# Side-Chain Replacements in an Antibody Fv against HpaR

## The target and its site

The target is HpaR, the homoprotocatechuate degradation operon regulator from Burkholderiales, a bacterial transcription regulator of the MarR family. The binder is an antibody Fv, with its heavy-chain variable domain written HC and its light-chain variable domain LC. The structures described here are computed models; the binding outcomes are likewise estimates calculated from predicted interfaces, and none has been measured.

Target sequence: MSPNTSSLRRPERIDALLLFRLSKIVSLGGSIVTRLCEGGYGITRREWAVLAILVTQDRLSWTEVAQRAELDDARLSRAVSSLVAKGLAQKTSDPNRHVHLASTERGQDLYAEIFPFTQAIHTQLLENLDDTSVKALDHALSVVHAQAERLARESALPKADRRLGRGRSPTS

Starting binder: VH: EVQLVESGGGLVQPGRSLKLSCLASGSTFRLSRMKWIRQAPGKGLEWVASISRSSFLIYYADTVKGRFTISRDNARNTLYLQMTSLRSEDTALYYCAATRDGEHEGPKEFWGPGTVVTVSS VL: EIVLTQSPTTMAASPGEKVTLNCLASSSILEMTWYQQKSGASPKLWIYGTSNLASGVPNRFSGSGSGTSYSLAISSMEAEDVATYYCLHKLLGTDATFGAGTKLELK

Structure prediction before any mutation:
């Protein structure tokens, strides 16, 4: 991290942009969580995120899970199908054909196994910050999050082109 | 408060089998992850096996894999350790332990007084 | 596999003295757990998540460390702290490993 915090207010390069810096941190932290989940416990990071949502909240609609996981229907469908096949989650339908999602007892056991390791990673990410810096970071994240929600809601920007925005290579 | 009482230890010859039991008093057995830990006379602690609340996740120490089987009966509040092909190095005091995660005070862990297994040639 | 090496094997401390017990892992781990065992008694969970005191543990105890090097410290030794202390780590998706223990005695 640059010791000159004034550059955060006036970014002159892409690597000084807040979102770019955060995406790099998320990418690195995400790779650690991926190794934990896939290397240790046989689920993907995406499946872990969905499982965690289902364990912490009882019986959620498809839409609620998609929103909280920040997944489109295709990605959520793949994650849920995998979790169901592994016996970690379950789907139920009511008479109105609405799908509800919940964790199983096995899913809850797996969550309880993995979560402490994620807490350990979290603690290590913050270990070189003093308490004052941690409190400042927590506050700043909350304020910036609220601003991001406001900006997203005030949709003056064009609608996203899904084909371009999904420019992932189909080579796999 | 949870109390755990192990039983089923004794003196056996190498190659024989024993089944240990751990009976929990209190309403929280099914909410606890359970484990067996042993301690040879004058030695340190050695983790033996663990089992999750639903029995979905089961782990064994390398020294006992293939010989010991951990299981639980949540209706009877009882944890088991089936030991087969016993060896002299399995001689130890065997503890049963229960861990329950707390939301505000962290995990709480309860241990029994242990049951002695002696494998003598 | 991860091997935990505790040092010293035995330590004596006078009342009021600072005590530090060490646990060295053979490769980098995420966290350390500590247990206290008094002579003739079952072990008790003492420190979890490297630095969190279990319920009922006096504030004179602390835990710290990262990577391969972890410690349990007592800021001021008391007679009731006489015990053997074990470090423990849990491997991802496999088993848990104890160190051999450090016996803390009153000088």
């Amino acid at each position: 991290m640059s010791p000159n915090t004034s550059s955060l207010r006036r970014p002159e390069r892409i690597d000084a942009l807040l979102l770019f810096r955060l995406s790099k941190i998320v990418s690195l932290g995400g790779s650690i969580v991926t190794r934990l989940c896939e290397g240790g416990y046989g689920i993907t990071r995406r499946e872990w995120a969905v499982l965690a949502i289902l364990v912490t909240q009882d019986r959620l609609s498809w839409t609620e899970v998609a929103q909280r996981a920040e997944l489109d229907d295709a990605r959520l469908s793949r994650a849920v199908s995998s979790l169901v096949a592994k016996g970690l989650a379950q789907k139920t339908s009511d008479p109105n054909r609405h799908v509800h999602l919940a964790s199983t007892e096995r899913g809850q056991d797996l969550y309880a196994e993995i979560f402490p390791f994620t807490q350990a990673i979290h603690t290590q990410l913050l270990e070189n910050l003093d308490d004052t810096s941690v409190k400042a970071l927590d506050h700043a994240l909350s304020v910036v999050h609220a601003q991001a929600e406001r900006l997203a809601r005030e949709s003056a920007l064009p609608k996203a082109d899904r084909r371009l925005g999904r420019g992932r290579s189909p080579t796999s | 408060e949870v109390q755990l009482v192990e039983s089923g230890g004794g003196l056996v010859q190498p190659g024989r089998s024993l089944k240990l039991s751990c009976l929990a008093s209190g309403s929280t057995f099914r909410l606890s992850r359970m484990k067996w830990i042993r301690q040879a006379p004058g030695k340190g602690l050695e983790w033996v096996a663990s089992i999750s609340r639903s029995s979905f996740l089961i782990y064994y120490a390398d020294t006992v894999k293939g010989r010991f089987t951990i299981s639980r009966d949540n209706a009877r509040n009882t944890l088991y350790l089936q030991m087969t092909s016993l060896r002299s190095e399995d001689t130890a005091l065997y503890y049963c332990a229960a861990t329950r995660d707390g939301e505000h005070e962290g995990p709480k862990e309860f241990w029994g007084p242990g049951t002695v297994v002696t494998v003598s040639s | 596999e991860i091997v935990l090496t505790q040092s010293p094997t035995t330590m004596a401390a006078s009342p009021g003295e600072k005590v530090t017990l060490n646990c060295l892992a053979s490769s980098s781990i995420l966290e350390m757990t500590w247990y206290q065992q008094k002579s003739g008694a079952s072990p008790k969970l003492w420190i979890y998540g490297t630095s969190n005191l279990a319920s009922g543990v006096p504030n004179r105890f602390s835990g710290s460390g990262s990577g391969t090097s972890y410690s349990l410290a007592i800021s001021s030794m008391e007679a009731e702290d006489v015990a053997t202390y074990y470090c423990l780590h849990k491997l991802l998706g496999t088993d848990a490993t104890f160190g051999a223990g450090t016996k803390l005695e009153l000088k």

Residues are numbered sequentially along each chain, not by an antibody numbering scheme.

The site on the target is almost entirely helical. One part is rich in charge: Glu105, Arg106, Asp109 and Glu113. Another is largely nonpolar, with Leu36, Pro116, Phe117, Ala120 and Ile121, and Tyr41 lies close by. Leu88, in a loop, adds a further greasy contact.

In the starting model, the heavy chain covered the charged part. HC Arg30 and HC Arg53 formed salt bridges with target Glu105 and Asp109, HC Ser52 and HC Ser54 hydrogen-bonded to Asp109, HC Phe56 lay against Leu88 and Arg106, and HC Leu57 touched Asp109, Leu110 and Glu113. The light chain covered the nonpolar part through LC Leu30, LC Glu31 and LC Leu92, while LC Lys90 paired with Glu113. Each design below is compared with the running best, which at first is this starting binder.

## HC S52H

In this binder, S52H was predicted to reduce binding, and by a large margin. The running best stayed as it was. HC Ser52, in CDR-H2, had been a small residue resting against target Asp109 and hydrogen-bonded to it. With histidine there, the modelling gave no reliable placement of the binder, so the new contacts cannot be read. A plausible reason is size: the imidazole ring is much bulkier than serine's side chain.

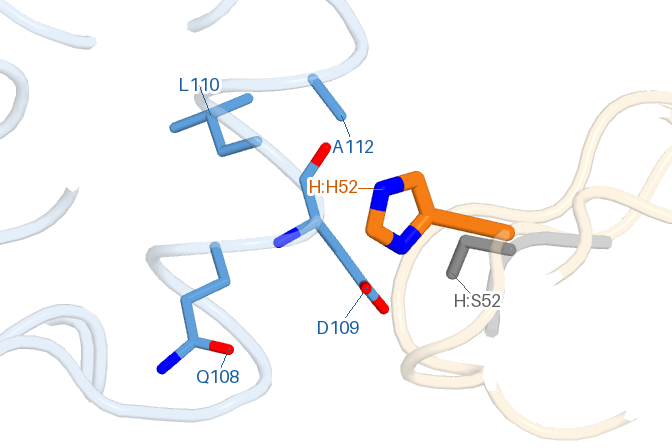
HC S52H laid onto the earlier pose, near target Gln108, Asp109, Leu110 and Ala112, with the old side chain gray, the new one orange and the target blue. Throughout, dashed lines are the polar contacts of just the one model drawn; a bond that most other predictions lack is treated as absent in the text.

## HC F56Y with LC E31L

With F56Y and E31L applied together, binding to the target was presumably enhanced, and both replacements were carried forward. HC Tyr56, in CDR-H2, kept the contacts of the phenylalanine before it, with target Leu88 and Arg106. In CDR-L1, LC Glu31 had touched only Ala120, whereas LC Leu31 reached Pro116, Phe117 and Ala120. Leucine probably suits these nonpolar neighbours better than a charged glutamate, but the two replacements were not tested apart.

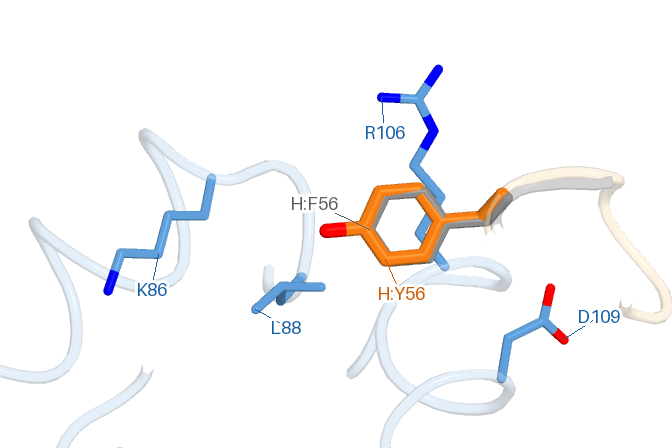
HC F56Y near target Lys86, Leu88, Arg106 and Asp109.

## HC Y56K with LC L92I

Scored together, Y56K and L92I gave a large predicted loss, and neither was kept. HC Lys56 lost the contact with target Leu88, though it stayed against Arg106 and gained a backbone hydrogen bond to it. Nearby, HC Leu57 lost its contact with Glu113. In CDR-L3, LC Ile92 held on to Leu36, Tyr41 and Phe117 and added Gly40. The likelier weak point is the lysine, which places a positive charge beside the positively charged Arg106, although the pair leaves this unproven.

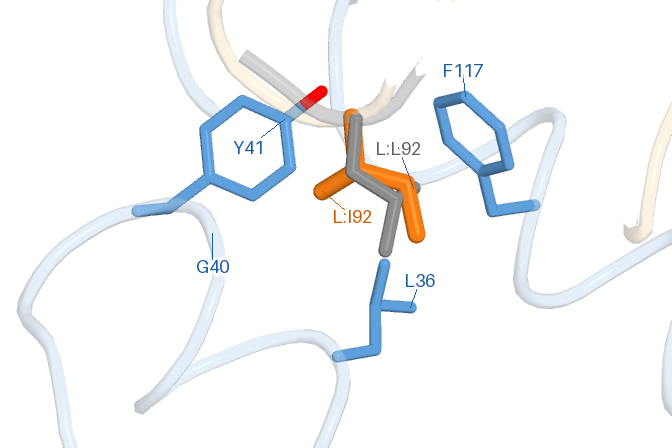
LC L92I near target Leu36, Gly40, Tyr41 and Phe117.

## LC L30N with LC L92V

When introduced into this binder, L30N and L92V had essentially no predicted effect on binding to the target. The running best was unchanged. LC Leu30, in CDR-L1, had lain against target Phe117 and formed a backbone hydrogen bond to Gln124; LC Asn30 made only marginal contact with that area. LC Val92 kept all of its predecessor's contacts, with Leu36, Tyr41 and Phe117. The weakened contacts at position 30 therefore carried no visible net cost, at least in this combination.

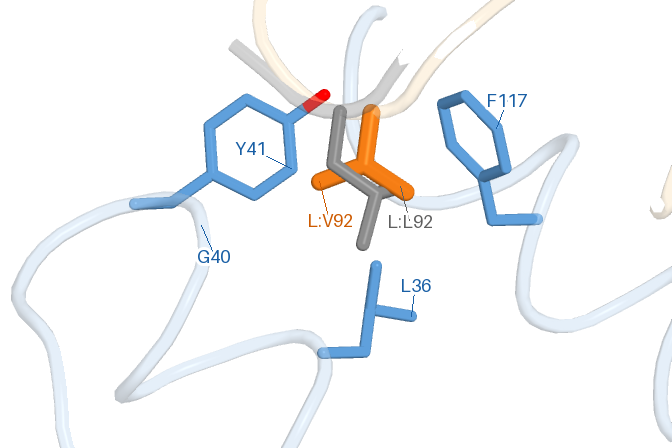
LC L92V near target Leu36, Gly40, Tyr41 and Phe117.

## HC Y56T

For the variant Y56T, predicted affinity was greatly decreased relative to the running best, which therefore kept its tyrosine. This replacement was made alone, so the result belongs to position 56. HC Thr56 lost target Leu88 but still touched Arg106, and it gained contact with Glu105, a backbone hydrogen bond to Arg106 and a hydrogen bond to Asp109. These added polar contacts evidently did not compensate in the prediction, perhaps because threonine lacks the broad aromatic surface of tyrosine.

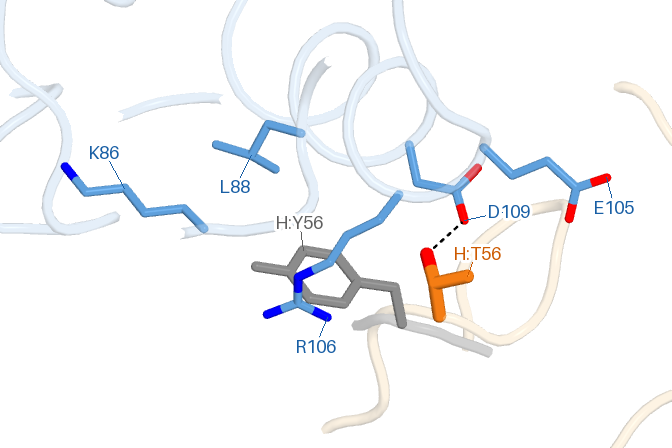
HC Y56T near target Lys86, Leu88, Glu105, Arg106 and Asp109.

## HC R30K with HC Y56L

In this binder, R30K and Y56L together were predicted to reduce binding severely, and both were dropped. HC Arg30, in CDR-H1, had formed a salt bridge with target Glu105; HC Lys30 made no lasting contact. HC Leu56 kept Arg106 but lost Leu88. The disturbance spread, with HC Ser52 and HC Leu57 both losing contact with Asp109. Leucine is greasy but not aromatic, so this result fits the idea that position 56 needs a ring, though the lost salt bridge may also have contributed.

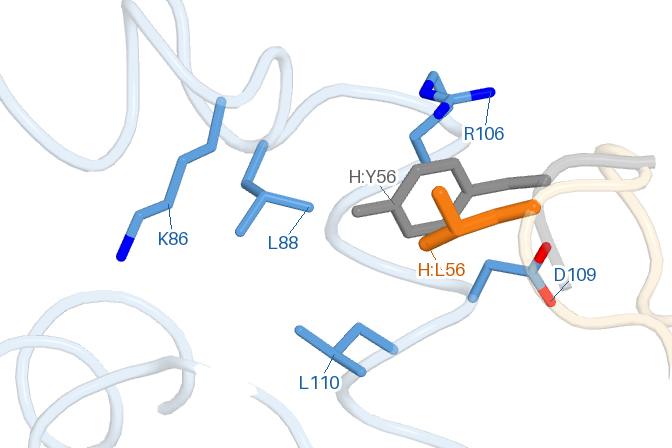
HC Y56L near target Lys86, Leu88, Arg106, Asp109 and Leu110.

## HC S54N

With S54N applied, binding to the target was presumably much reduced, and the serine stayed. HC Ser54, in CDR-H2, had touched target Glu105 and formed two hydrogen bonds to Asp109, one from its backbone and one from its side chain. HC Asn54 retained both hydrogen bonds and lost only the contact with Glu105. So small a change does not account for so large a predicted loss, and the cause remains open.

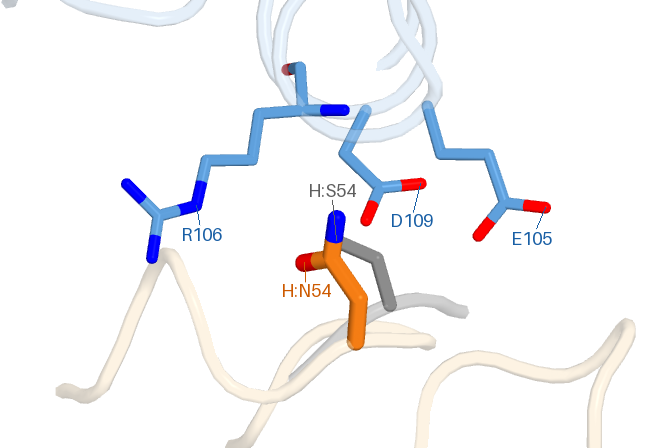
HC S54N near target Glu105, Arg106 and Asp109.

## HC S54Y

Scored at the same position, S54Y came out neutral: predicted binding was about level with the running best, which was retained. HC Tyr54 gave up the side-chain hydrogen bond to target Asp109 but kept the backbone one, and its larger surface met Glu105, Gln108 and Asp109. HC Tyr56 shifted as well, leaving Leu88 for Glu105 and a backbone hydrogen bond to Asp109. The gains and losses may simply have offset one another.

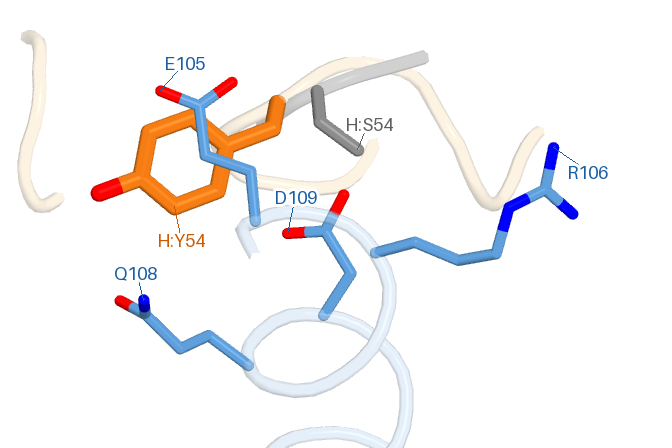
HC S54Y near target Glu105, Arg106, Gln108 and Asp109.

## LC L92P

When introduced into this binder, L92P was predicted to improve binding to the target, and it was carried forward. The replacement was made alone, so the gain is its own. Yet LC Pro92, in CDR-L3, touched the same target residues as the leucine before it: Leu36, Tyr41 and Phe117. The contacts do not explain the improvement. Proline is nonpolar and more rigid than leucine, and a steadier loop is one possible reason.

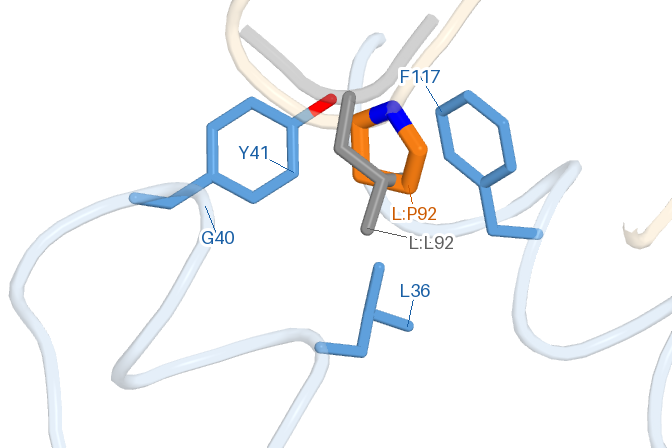
LC L92P near target Leu36, Gly40, Tyr41 and Phe117.

## HC R33V

For the variant R33V, predicted affinity matched that of the running best, which was left unaltered. HC Arg33, in CDR-H1, had no lasting contact with the target, and neither did HC Val33. The one recorded change lay elsewhere, where LC Leu31 lost its contact with target Pro116. A residue that does not engage the target would be expected to matter little to binding, even when a charge is removed.

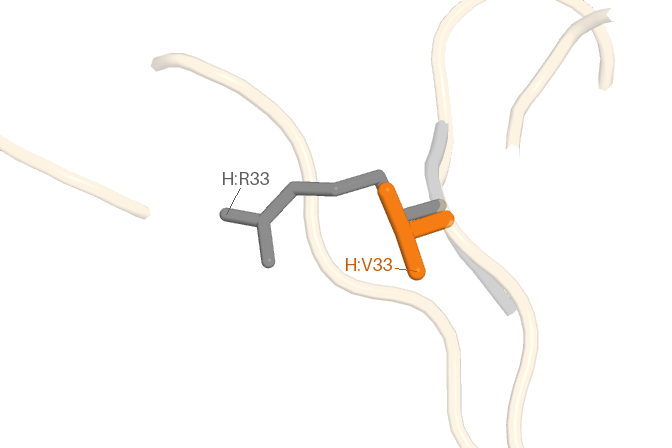
HC R33V, with no target residue close enough to be drawn.

## HC L57N with LC K90H

In this binder, L57N and K90H together were predicted to reduce binding by a wide margin, and neither was kept. HC Leu57, in CDR-H2, had touched target Asp109, Leu110 and Glu113; HC Asn57 kept only Glu113, now with a hydrogen bond. LC Lys90, in CDR-L3, had formed a salt bridge with Glu113, which LC His90 replaced with contact to Phe117. HC Tyr59 gained a hydrogen bond to Glu113. The design thus lost both a nonpolar contact and a charge pair, and their shares cannot be separated.

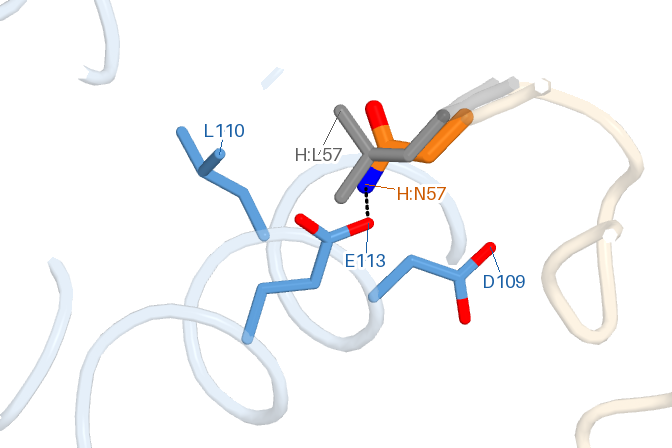
HC L57N near target Asp109, Leu110 and Glu113.

## HC R30Y

With R30Y applied, binding to the target was presumably maintained, and the running best kept its arginine. By this stage, HC Arg30 was only grazing target Glu105 in the model, no longer forming the firm salt bridge seen at the start. HC Tyr30 had no lasting contact at all. With so little contact to lose, a neutral outcome is unsurprising.

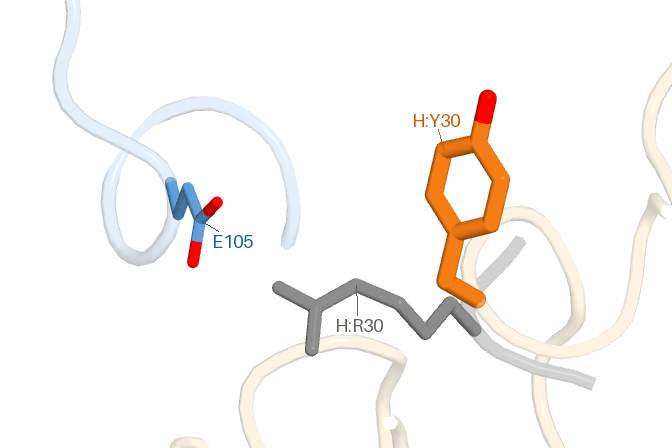
HC R30Y near target Glu105.

## HC R53H with HC S54W

Scored together, R53H and S54W gave a predicted loss, and both were set aside. HC Arg53, in CDR-H2, had formed a salt bridge with target Asp109; HC His53 offered only a backbone hydrogen bond. HC Trp54 gained contact with Glu105 and Asp109 but lost the serine's side-chain hydrogen bond. Elsewhere, contacts with Leu88, Pro116 and Glu127 disappeared. Loss of the arginine's charge pairing is a reasonable suspect, but the tryptophan cannot be cleared.

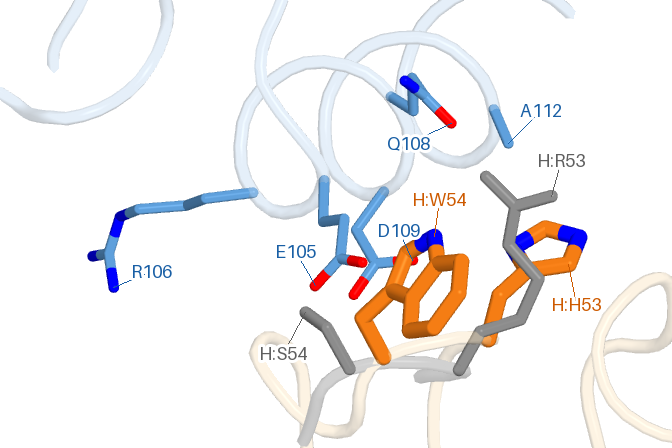
HC R53H and S54W near target Glu105, Arg106, Gln108, Asp109 and Ala112.

## HC R53K with LC G93L

When introduced into this binder, R53K and G93L were predicted to impair binding to the target, and the running best stood. HC Lys53 kept the positive charge, yet made only slight contact with target Asp109 where the arginine had formed a salt bridge. LC Leu93, in CDR-L3, preserved the backbone hydrogen bond to Tyr41 and added contact with Gly40 and Tyr41. The weaker pairing with Asp109 is the clearer deficit, though the pair leaves the blame unsettled.

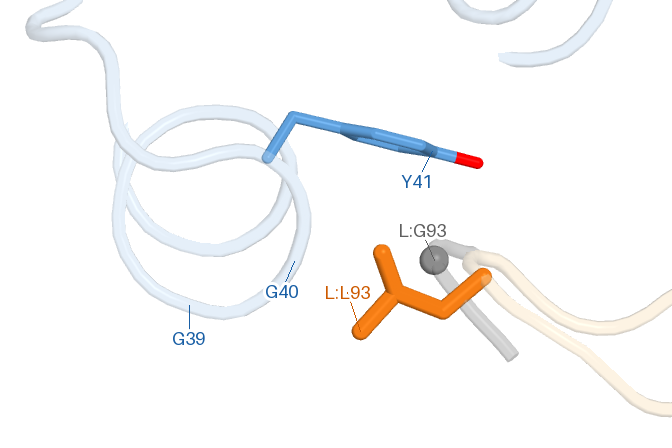
LC G93L near target Gly39, Gly40 and Tyr41.

## HC S55R with HC Y59L

For the variant carrying S55R and Y59L, predicted affinity was decreased relative to the running best, and neither replacement was adopted. Both positions are in CDR-H2. HC Arg55, like the serine before it, only brushed target Asp109, despite its opposite charge. HC Tyr59 had made light contact with Tyr41 and Glu113, which HC Leu59 lost. HC Arg53 gained a hydrogen bond to Gln108, and HC Ser54 touched Arg106. These modest shifts do not clearly explain the loss.

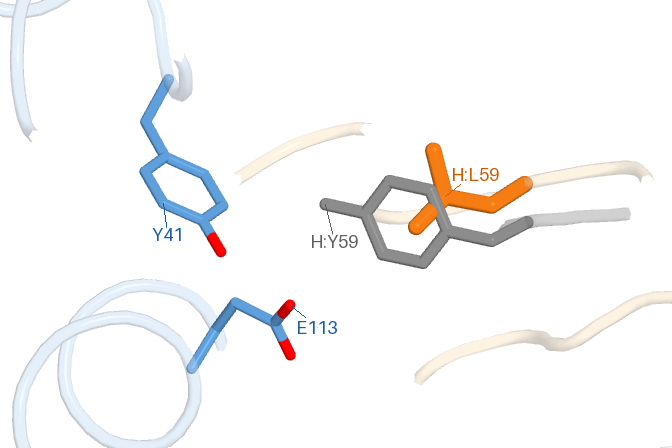
HC Y59L near target Tyr41 and Glu113.

## The final binder

The overall best was the running best established by L92P. It differs from the starting binder by HC F56Y, LC E31L and LC L92P, and its predicted binding is far better than the start's.

Final binder: VH: EVQLVESGGGLVQPGRSLKLSCLASGSTFRLSRMKWIRQAPGKGLEWVASISRSSYLIYYADTVKGRFTISRDNARNTLYLQMTSLRSEDTALYYCAATRDGEHEGPKEFWGPGTVVTVSS VL: EIVLTQSPTTMAASPGEKVTLNCLASSSILLMTWYQQKSGASPKLWIYGTSNLASGVPNRFSGSGSGTSYSLAISSMEAEDVATYYCLHKLPGTDATFGAGTKLELK

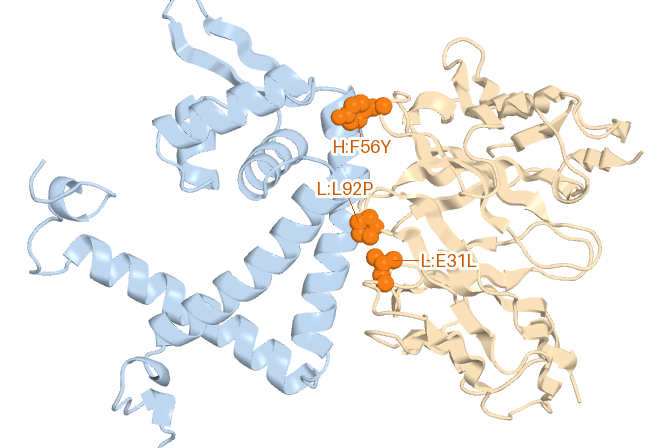
The whole final complex, with the target pale blue, the binder pale orange and the side chains that differ from the start shown as orange spheres.

## What this target wants from a binder

The predictions favor a heavy chain that meets the acidic helix, above all Asp109, with small polar and positively charged side chains. At HC 52, serine is preferred to histidine. At HC 54, serine works and tyrosine is tolerated, but asparagine is not, so similarity to serine is no guarantee. Arginine at HC 53 forms a salt bridge with Asp109; histidine and lysine there both appeared in weaker designs, though always with a partner.

HC 56 favors an aromatic residue beside Leu88 and Arg106. Threonine alone was costly, and lysine and leucine each appeared in much weaker pairs. Leucine at HC 57 and lysine at LC 90 are best left in place, since replacing them together was costly.

On the nonpolar side, LC 92 favors proline, with valine apparently tolerated, and LC 31 probably favors leucine over glutamate. Glycine at LC 93 and the original HC 55 and HC 59 are the cautious choices, as their replacements were tested only in pairs. HC 30 and HC 33 seem freer to vary: tyrosine and valine, respectively, were neutral there.

The broader advice is to match charge to Asp109 and Glu113, keep nonpolar side chains near Phe117, and avoid giving up the ring at HC 56 for extra hydrogen bonds. Contact lists alone did not foresee every outcome, so even modest replacements deserve their own test.